A tyrosine set between two glycines marks a loop on the bacterial crossover junction endodeoxyribonuclease RuvC, an enzyme that cuts Holliday junctions. That loop and its neighbouring helices form the site for a 76-residue minibinder. Every structure and effect described here is computed, not measured.

Target: MRVIGIDPGSEATGYGVIEHRNNRLTALAWGVVRPRGAATFSAGLRQIHEGLRQVLAAYPPDFAAVGDVFFAANPRSALKLGQARGAILLGLELANVPVVSYTPLAVKKALVGYGRAEKEQVRGMVLLLLGLRGQELPLDASDALAVALCHAHTYPTRARMHDDPSRAGR

Starting binder: SDELVELFRKLYEAFKNNETGKAQSLMSSYDFDSIDESDYKLFIDGFLKIYKIIEEDEEKAEEKFEKTVEKIKKAQ

Predicted structure:
């Protein structure tokens, strides 16, 4: 199973692509899309869309795991984040990628077993689970990988669903 | 508790054997909300510190592992 994790942000959107096979987790790609030289907010959203579109083309995923709840200091920041998240969801839909949303609580619990875990504890587990120690991993990319890992743990495999429902009466 | 110590040992072995999917499942299998935050910190920070040194000196990492297990038992 291949999952793209996305940490929405209007200034920087993190992404991470992982694969879960044979009881092993691996990172295939990760990074951050940062709008540069955008004259308008909507032009910045276009750059986020285009950056993620290129990742989806290079690493076609089975699922997208997207951050559901975001930290925002004020209503205007919350609105911009929601607009960026909306653009990301639209792009995933246009690419026919199934989307599942996860809260920060669900992500922390899936990675380190504790919903009130510190960011450093979560980041340490991301690095360890994916064998990325010693690599430069931006916080937004680490958060995106954490969302992907949450989905990989939470979701039943497609093979299990195909084997049972499609073979009824055999 | 004996369950928390056993979890710590299983996690250590899973990571040593590069069974990272199993390690993630093990982390999710225990109800950490059932213990004090200080005991959780002892567990998680102790675990992450061991894996910072394991690449340099596996014998030193195993000594740290056993010392951490004793601290977990004492706190329980």
């Amino acid at each position: 199973m291949r999952v793209i994790g996305i940490d929405p942000g209007s200034e920087a959107t993190g992404y991470g692509v992982i694969e879960h096979r044979n009881n092993r987790l691996t990172a295939l790609a990760w990074g951050v899309v940062r709008p540069r030289g955008a004259a308008t907010f909507s032009a910045g959203l276009r750059q986020i869309h285009e950056g993620l579109r290129q990742v989806l083309a290079a690493y076609p995923p089975d699922f997208a795991a997207v951050g559901d709840v975001f930290f925002a200091a004020n209503p205007r920041s919350a609105l911009k984040l929601g607009q960026a998240r909306g653009a990301i969801l639209l792009g995933l839909e246009l690419a026919n990628v199934p989307v599942v949303s996860y809260t920060p609580l669900a992500v922390k619990k899936a990675l380190v077993g504790y919903g009130r875990a510190e960011k450093e504890q979560v980041r340490g587990m991301v690095l360890l689970l994916l064998g990325l120690r010693g690599q430069e991993l931006p916080l937004d990319a680490s958060d995106a990988l954490a969302v992907a890992l949450c989905h990989a743990h939470t979701y039943p495999t497609r093979a299990r669903m195909h084997d049972d429902p499609s073979r009824a009466g055999r | 508790s004996d369950e928390l110590v056993e979890l710590f040992r299983k996690l250590y072995e899973a990571f040593k054997n590069n069974e990272t999917g199993k390690a993630q499942s093990l982390m999710s299998s225990y109800d950490f909300d059932s213990i004090d935050e200080s005991d959780y910190k002892l567990f998680i920070d102790g675990f992450l510190k061991i894996y910072k040194i394991i690449e340099e000196d596996e014998e030193k990492a195993e000594e740290k592992f056993e010392k951490t297990v004793e601290k977990i038992k004492k706190a329980q």

The tyrosine is the target's Y114. Residues numbered above 100 always belong to the target, and lower numbers are the binder's unless stated otherwise. The binder meets the site mainly through helix 2, helix 3 and the loop between them. Each trial mutates the template, the best design so far.

What happens with F15->Y + Q24->K + S25->N, in helices 1 and 2?

Result: The variant scores far below the template, with no reliable binding pose. F15 had rested on M125, L128 and L129, while Q24 hydrogen-bonded to the L149 backbone and S25 grazed H153. A hydroxyl and a charge may sit badly on this largely nonpolar surface.

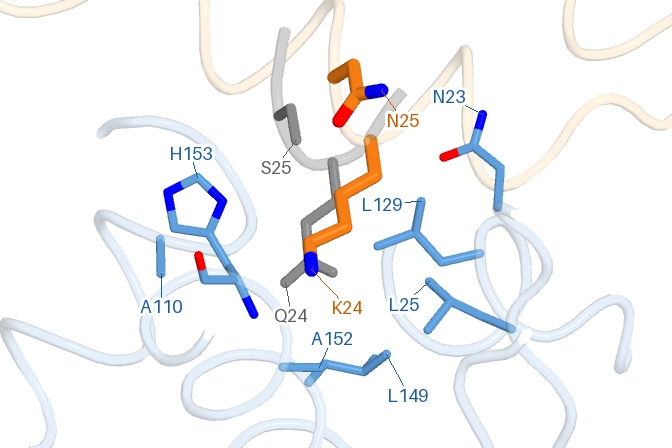
Q24->K + S25->N near target L129, L149 and H153, with old side chains gray, new ones orange and target residues blue. Only one of the repeated predictions is pictured each time, with dashes for its possible hydrogen bonds; the description keeps to bonds found in a majority of the models.

How does helix 3 respond to K41->I + E55->A?

Result: Binding is predicted to weaken greatly, and the model cannot place the binder with confidence. K41 had formed a salt bridge with E118, and E55 with R133. Neither uncharged replacement can do that, though their separate costs are unknown.

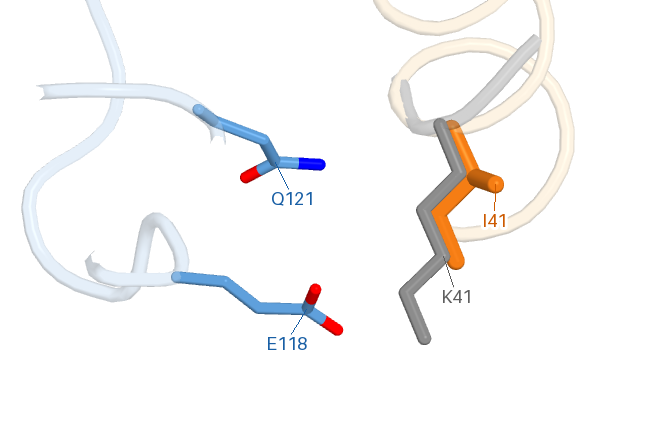
K41->I near target E118 and Q121, laid onto the template's pose.

What about Q24->T + Y40->F + K52->Q?

Result: This comes out far behind in the prediction, its pose uncertain. In helix 3, phenylalanine lacks the hydroxyl that presumably made Y40's hydrogen bond to the V112 backbone. Threonine may be too short for Q24's bond, while K52 had only brushed R133.

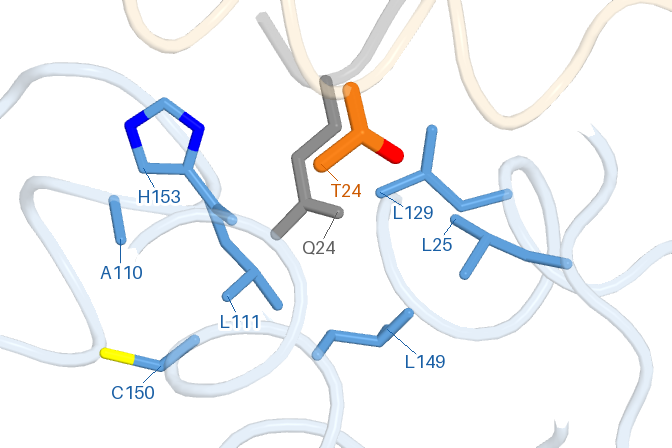
Q24->T near target L129, L149 and H153.

How does A23->Q + D33->E + L48->K fare?

Result: It scores far below the template, and no dependable complex emerges. L48 in helix 3 had packed against Q121, G124 and M125, where a buried charge could be costly. A23 had grazed L129 and the loop's D33 had paired with K109, so blame cannot be assigned.

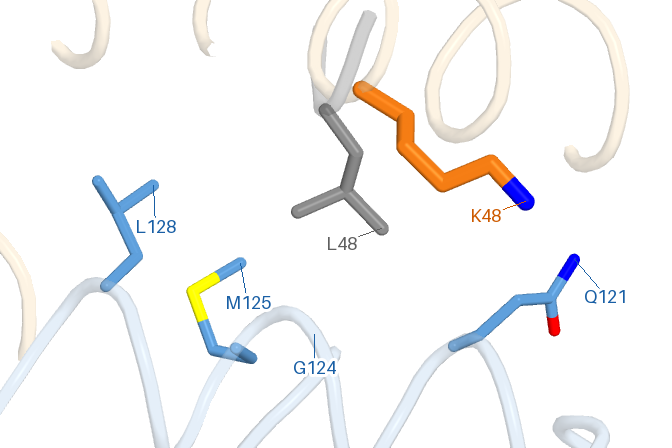
L48->K near target Q121, G124 and M125, laid onto the template's pose.

What follows from T20->I + F32->W + L48->F?

Result: The trio is predicted to weaken binding sharply, leaving the pose unresolved. T20 in helix 2 had hydrogen-bonded to the backbone of target L25, which an isoleucine side chain cannot do. Larger groups might also crowd G113 and Y114 at position 32, or G124 at position 48.

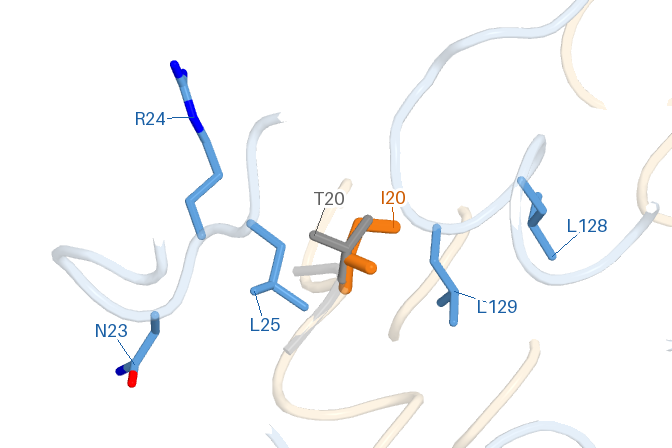
T20->I near target L25, L128 and L129.

Where does K10->E + S28->A + D33->E land?

Result: It comes out ahead in the prediction and becomes the template. The longer E33 trades a salt bridge with K109 for one with R116, packs on Y114 and hydrogen-bonds to the G115 backbone. In helix 2, A28 gives up serine's hydrogen bonds to A110 and H153 but nestles against both. Position 10 stays off the interface. E33's reach is a plausible cause, although the same mutation appeared in the poorly scoring L48->K variant.

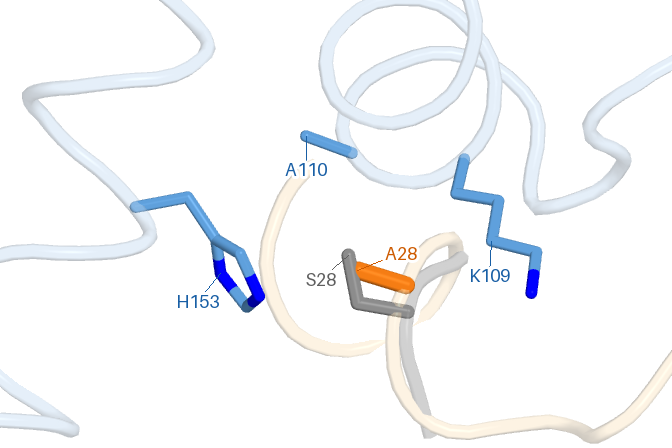
S28->A near target K109, A110 and H153.

What does F15->V + S29->N + D45->N do?

Result: The combination scores above the template and replaces it. The smaller V15 keeps contact with L128 but leaves L129, N29 brushes H153, and N45 preserves the hydrogen bond to Q121 without a charge. Elsewhere, Q24 gains a bond to the A110 backbone and E37 meets Y114, while T20 loses a backbone bond to target N23. The gain may reflect a small resettling of the binder.

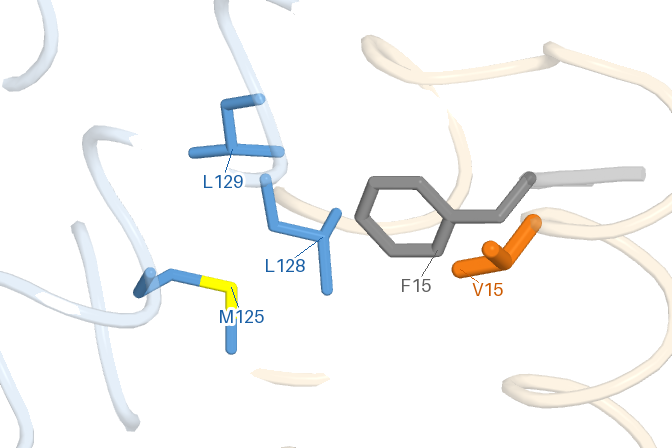
F15->V near target M125, L128 and L129.

What comes of E37->P + F47->I + E55->K, all in helix 3?

Result: Predicted binding is much weaker, with no trustworthy pose. E37 had touched Y114 and F47 had covered M125 and L128. Lysine at 55 replaces an attraction to R133 with likely repulsion, and proline may alter the start of the helix.

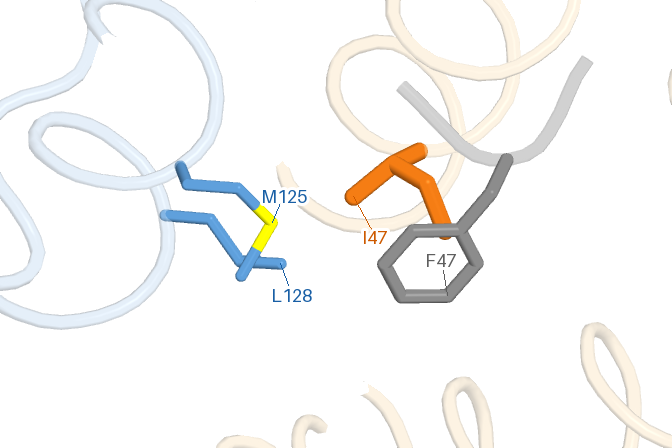
F47->I near target M125 and L128.

How about K41->L + N45->S?

Result: The pair comes out far behind in the prediction. L41 loses the salt bridge to E118 and merely grazes Q121. The shorter S45 no longer holds its hydrogen bond to Q121. Together, these losses suggest that the polar links of helix 3 matter.

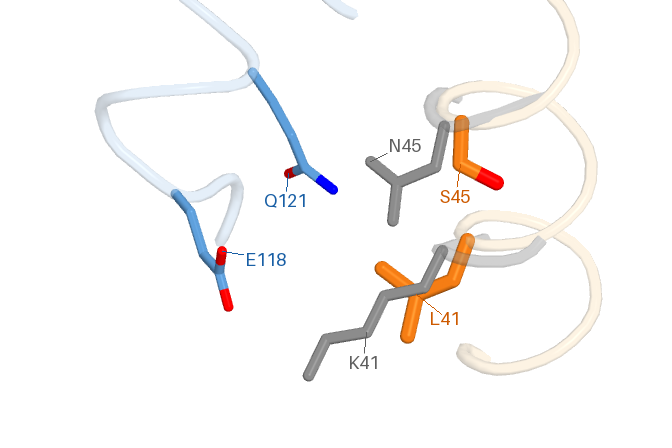
K41->L + N45->S near target E118 and Q121.

What is the effect of F32->Y + E33->D in the loop?

Result: The design scores far below the template, and its placement becomes unreliable. Tyrosine adds a hydroxyl where F32 lay on G113 and Y114, and aspartate may fall short of G115 and R116. The starting binder did dock with D33, so shortening alone may not explain this.

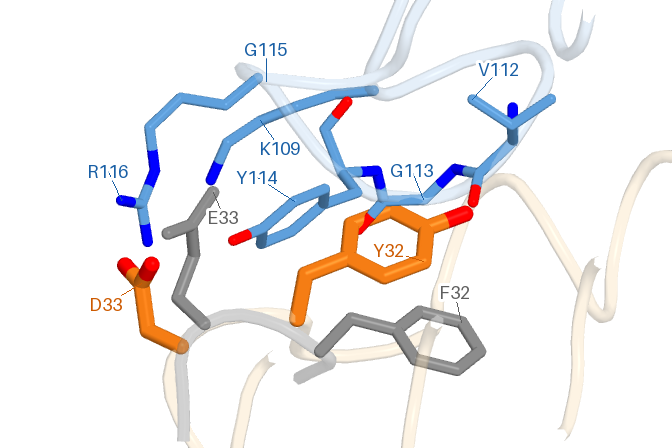
F32->Y + E33->D near target G113, Y114, G115 and R116, laid onto the template's pose.

How does Q24->V + Y30->K + E55->Y compare?

Result: It is predicted to weaken binding severely, and no convincing pose remains. Valine cannot make Q24's bonds to the A110 and L149 backbones, and tyrosine cannot form E55's salt bridge with R133. The loop's Y30 had only skimmed G113.

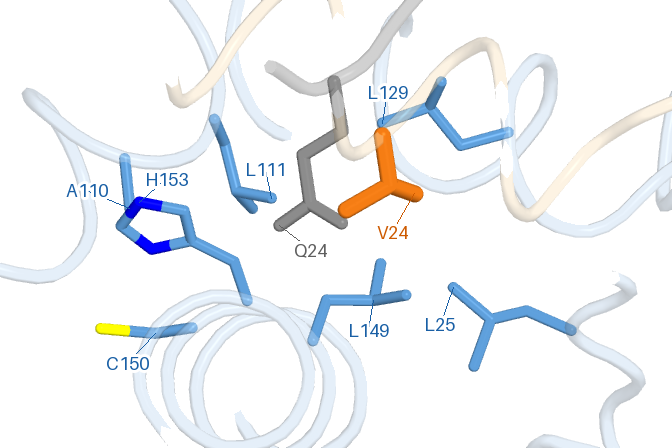
Q24->V near target A110, L149 and H153.

What changes with N29->D + F32->L?

Result: This variant falls far behind in the prediction, without a settled pose. Position 29 had scarcely met H153, which casts suspicion on F32: its flat ring may cover G113 and Y114 better than branched leucine does. The added charge could also contribute.

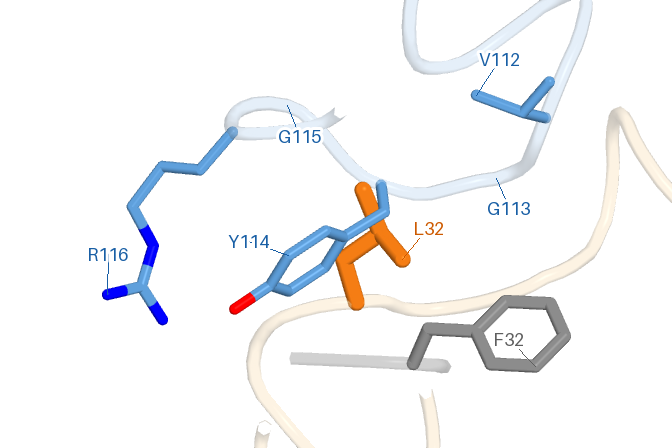
F32->L near target G113 and Y114, laid onto the template's pose.

And M27->Q + E33->I + E37->I?

Result: The set scores far below the template, its docking in doubt. Glutamine brings polarity to where M27, in helix 2, packed on V112 and M125. Both glutamates had touched Y114, and isoleucine cannot supply E33's polar links to G115 and R116.

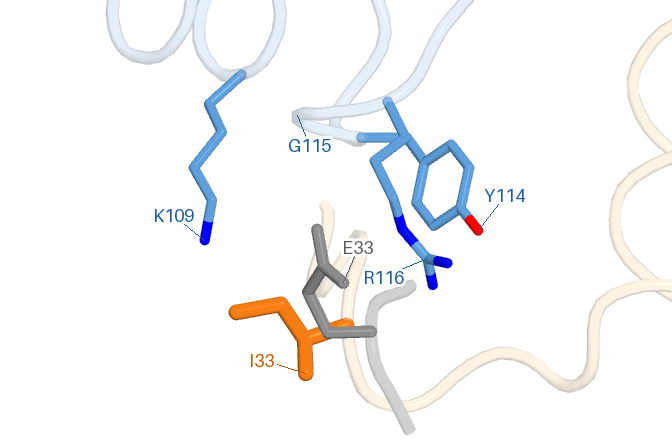
E33->I near target Y114, G115 and R116, laid onto the template's pose.

What does helix 2 make of G21->L + A28->T?

Result: The pair is predicted to strengthen binding and is carried forward. Leucine packs against target N23 and L25, which glycine hardly reached, while T28 keeps alanine's partners, A110 and H153. T20 gains contact with L128 as V15 loses it, and the hydrogen bonds from Q24 to L149 and from E33 to G115 drop out. Filling the space at position 21 is a likely benefit.

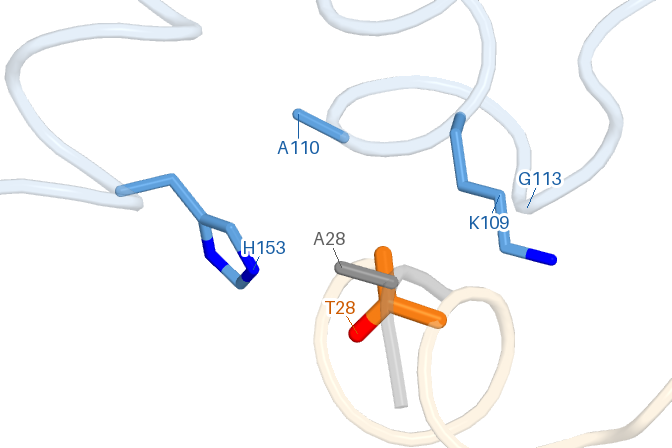
A28->T near target A110 and H153.

Where does L11->M + F47->I leave the design?

Result: It comes out ahead in the prediction and is the new template. M11 in helix 1 just reaches M125, and I47 touches L128 more lightly than phenylalanine did. These contacts explain little, but Y51 gains hydrogen bonds to the L127 and R133 backbones, perhaps because helix 3 shifts. F47->I evidently can be accommodated, so its earlier poor showing may have come from the accompanying mutations.

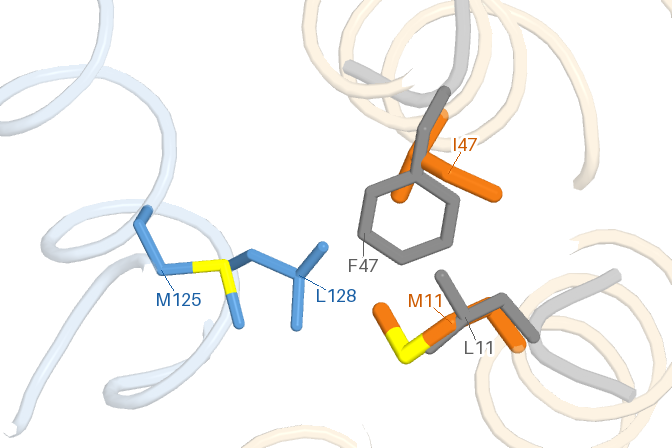
L11->M + F47->I near target M125 and L128.

What is the outcome of D2->N + T28->A + E56->D?

Result: It scores about level with the template, which stays. A28 still packs on A110 and H153, and position 2 remains away from the target. D56 adds a salt bridge to R133 and Q24 regains its L149 bond, but Y51 loses a bond to R133 and T20 leaves L128. Either small residue seems acceptable at 28.

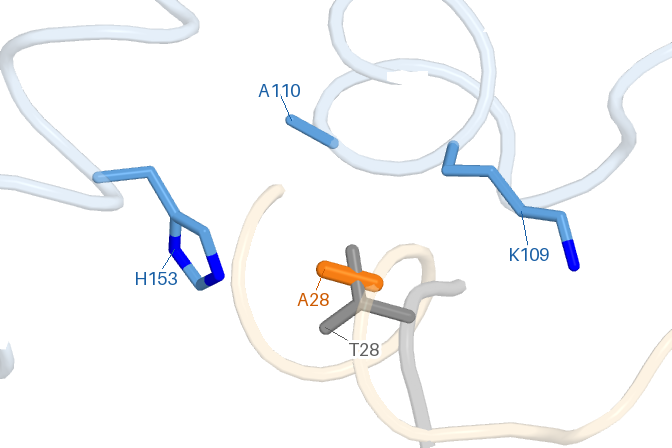
T28->A near target K109, A110 and H153.

How does R9->K + Q24->F + T28->A turn out?

Result: The variant scores below the template. F24 packs broadly against target L25, L111, L129, L149 and H153, yet forfeits the hydrogen bond to the A110 backbone, and A28 loses touch with A110 too. Position 9 is off the interface and T28->A appeared in a neutral trial, so F24 is the likeliest cause. Extra packing apparently does not replace glutamine's bond.

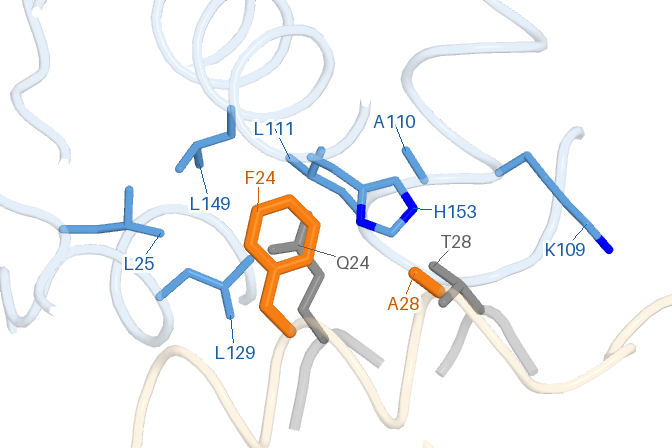
Q24->F + T28->A near target A110, L111, L129 and H153.

What happens with N18->Q + M27->T + I44->Q?

Result: Binding is predicted to weaken greatly. The shorter T27 only skims V112 and its neighbours, where methionine had packed firmly on V112. In helix 3, Q44 touches V112 and Q121 but puts a polar group there, and Y40 loses its bond to the V112 backbone. Position 18 loses a faint contact with target R24. Poorer nonpolar cover around V112 is a reasonable explanation.

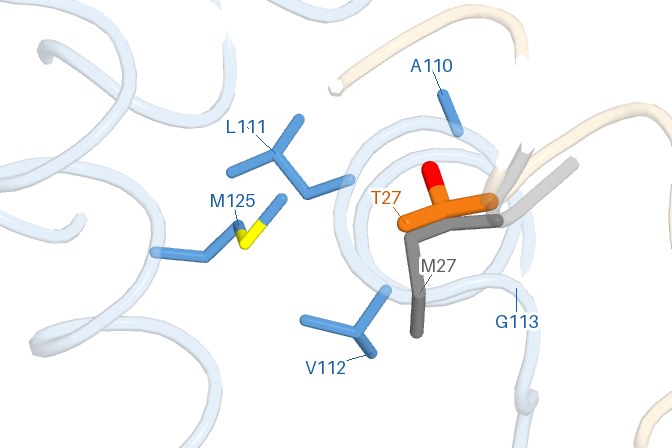
M27->T near target L111, V112, G113 and M125.

The best design overall is the template reached with L11->M + F47->I. It scores far above the start and has a confidently predicted interface. Its mutations are K10->E + L11->M + F15->V + G21->L + S28->T + S29->N + D33->E + D45->N + F47->I.

Final binder: SDELVELFREMYEAVKNNETLKAQSLMTNYDFESIDESDYKLFINGILKIYKIIEEDEEKAEEKFEKTVEKIKKAQ

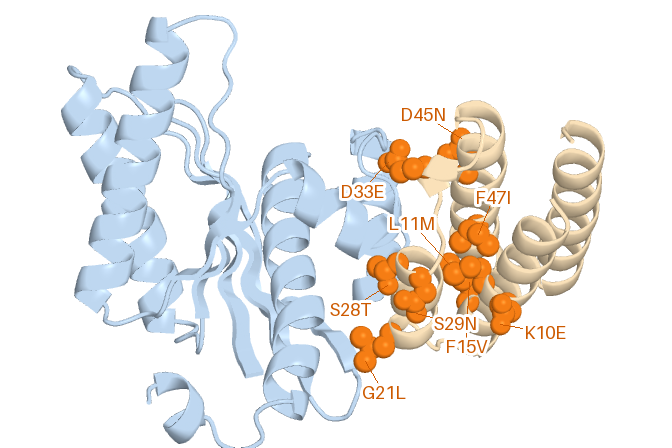
The final complex, with the target pale blue, the binder pale orange and side chains that differ from the start as orange spheres.

What does this target want? Since every trial combined mutations, each preference is an inference. Around Y114, the predictions favor phenylalanine at binder position 32, glutamate at 33 to reach the G115 backbone, and tyrosine at 40 to bond with the V112 backbone. In helix 2 they favor threonine at 20 against L128 and L129, leucine at 21 against target N23 and L25, glutamine at 24 for the A110 backbone, methionine at 27 on V112, and a small side chain at 28 beside H153. In helix 3 they favor nonpolar I44 and L48 along Q121 and G124, Y51 across L127 and L128, and an acid at 55 for R133, with K41 and N45 best left in place.

The predictions argue against removing the charges at 41 and 55, replacing Q24 or F32, and putting polar side chains at 27, 44 or 48. More bulk is no guarantee of a better score: positions 15 and 47 both shrink in the best design.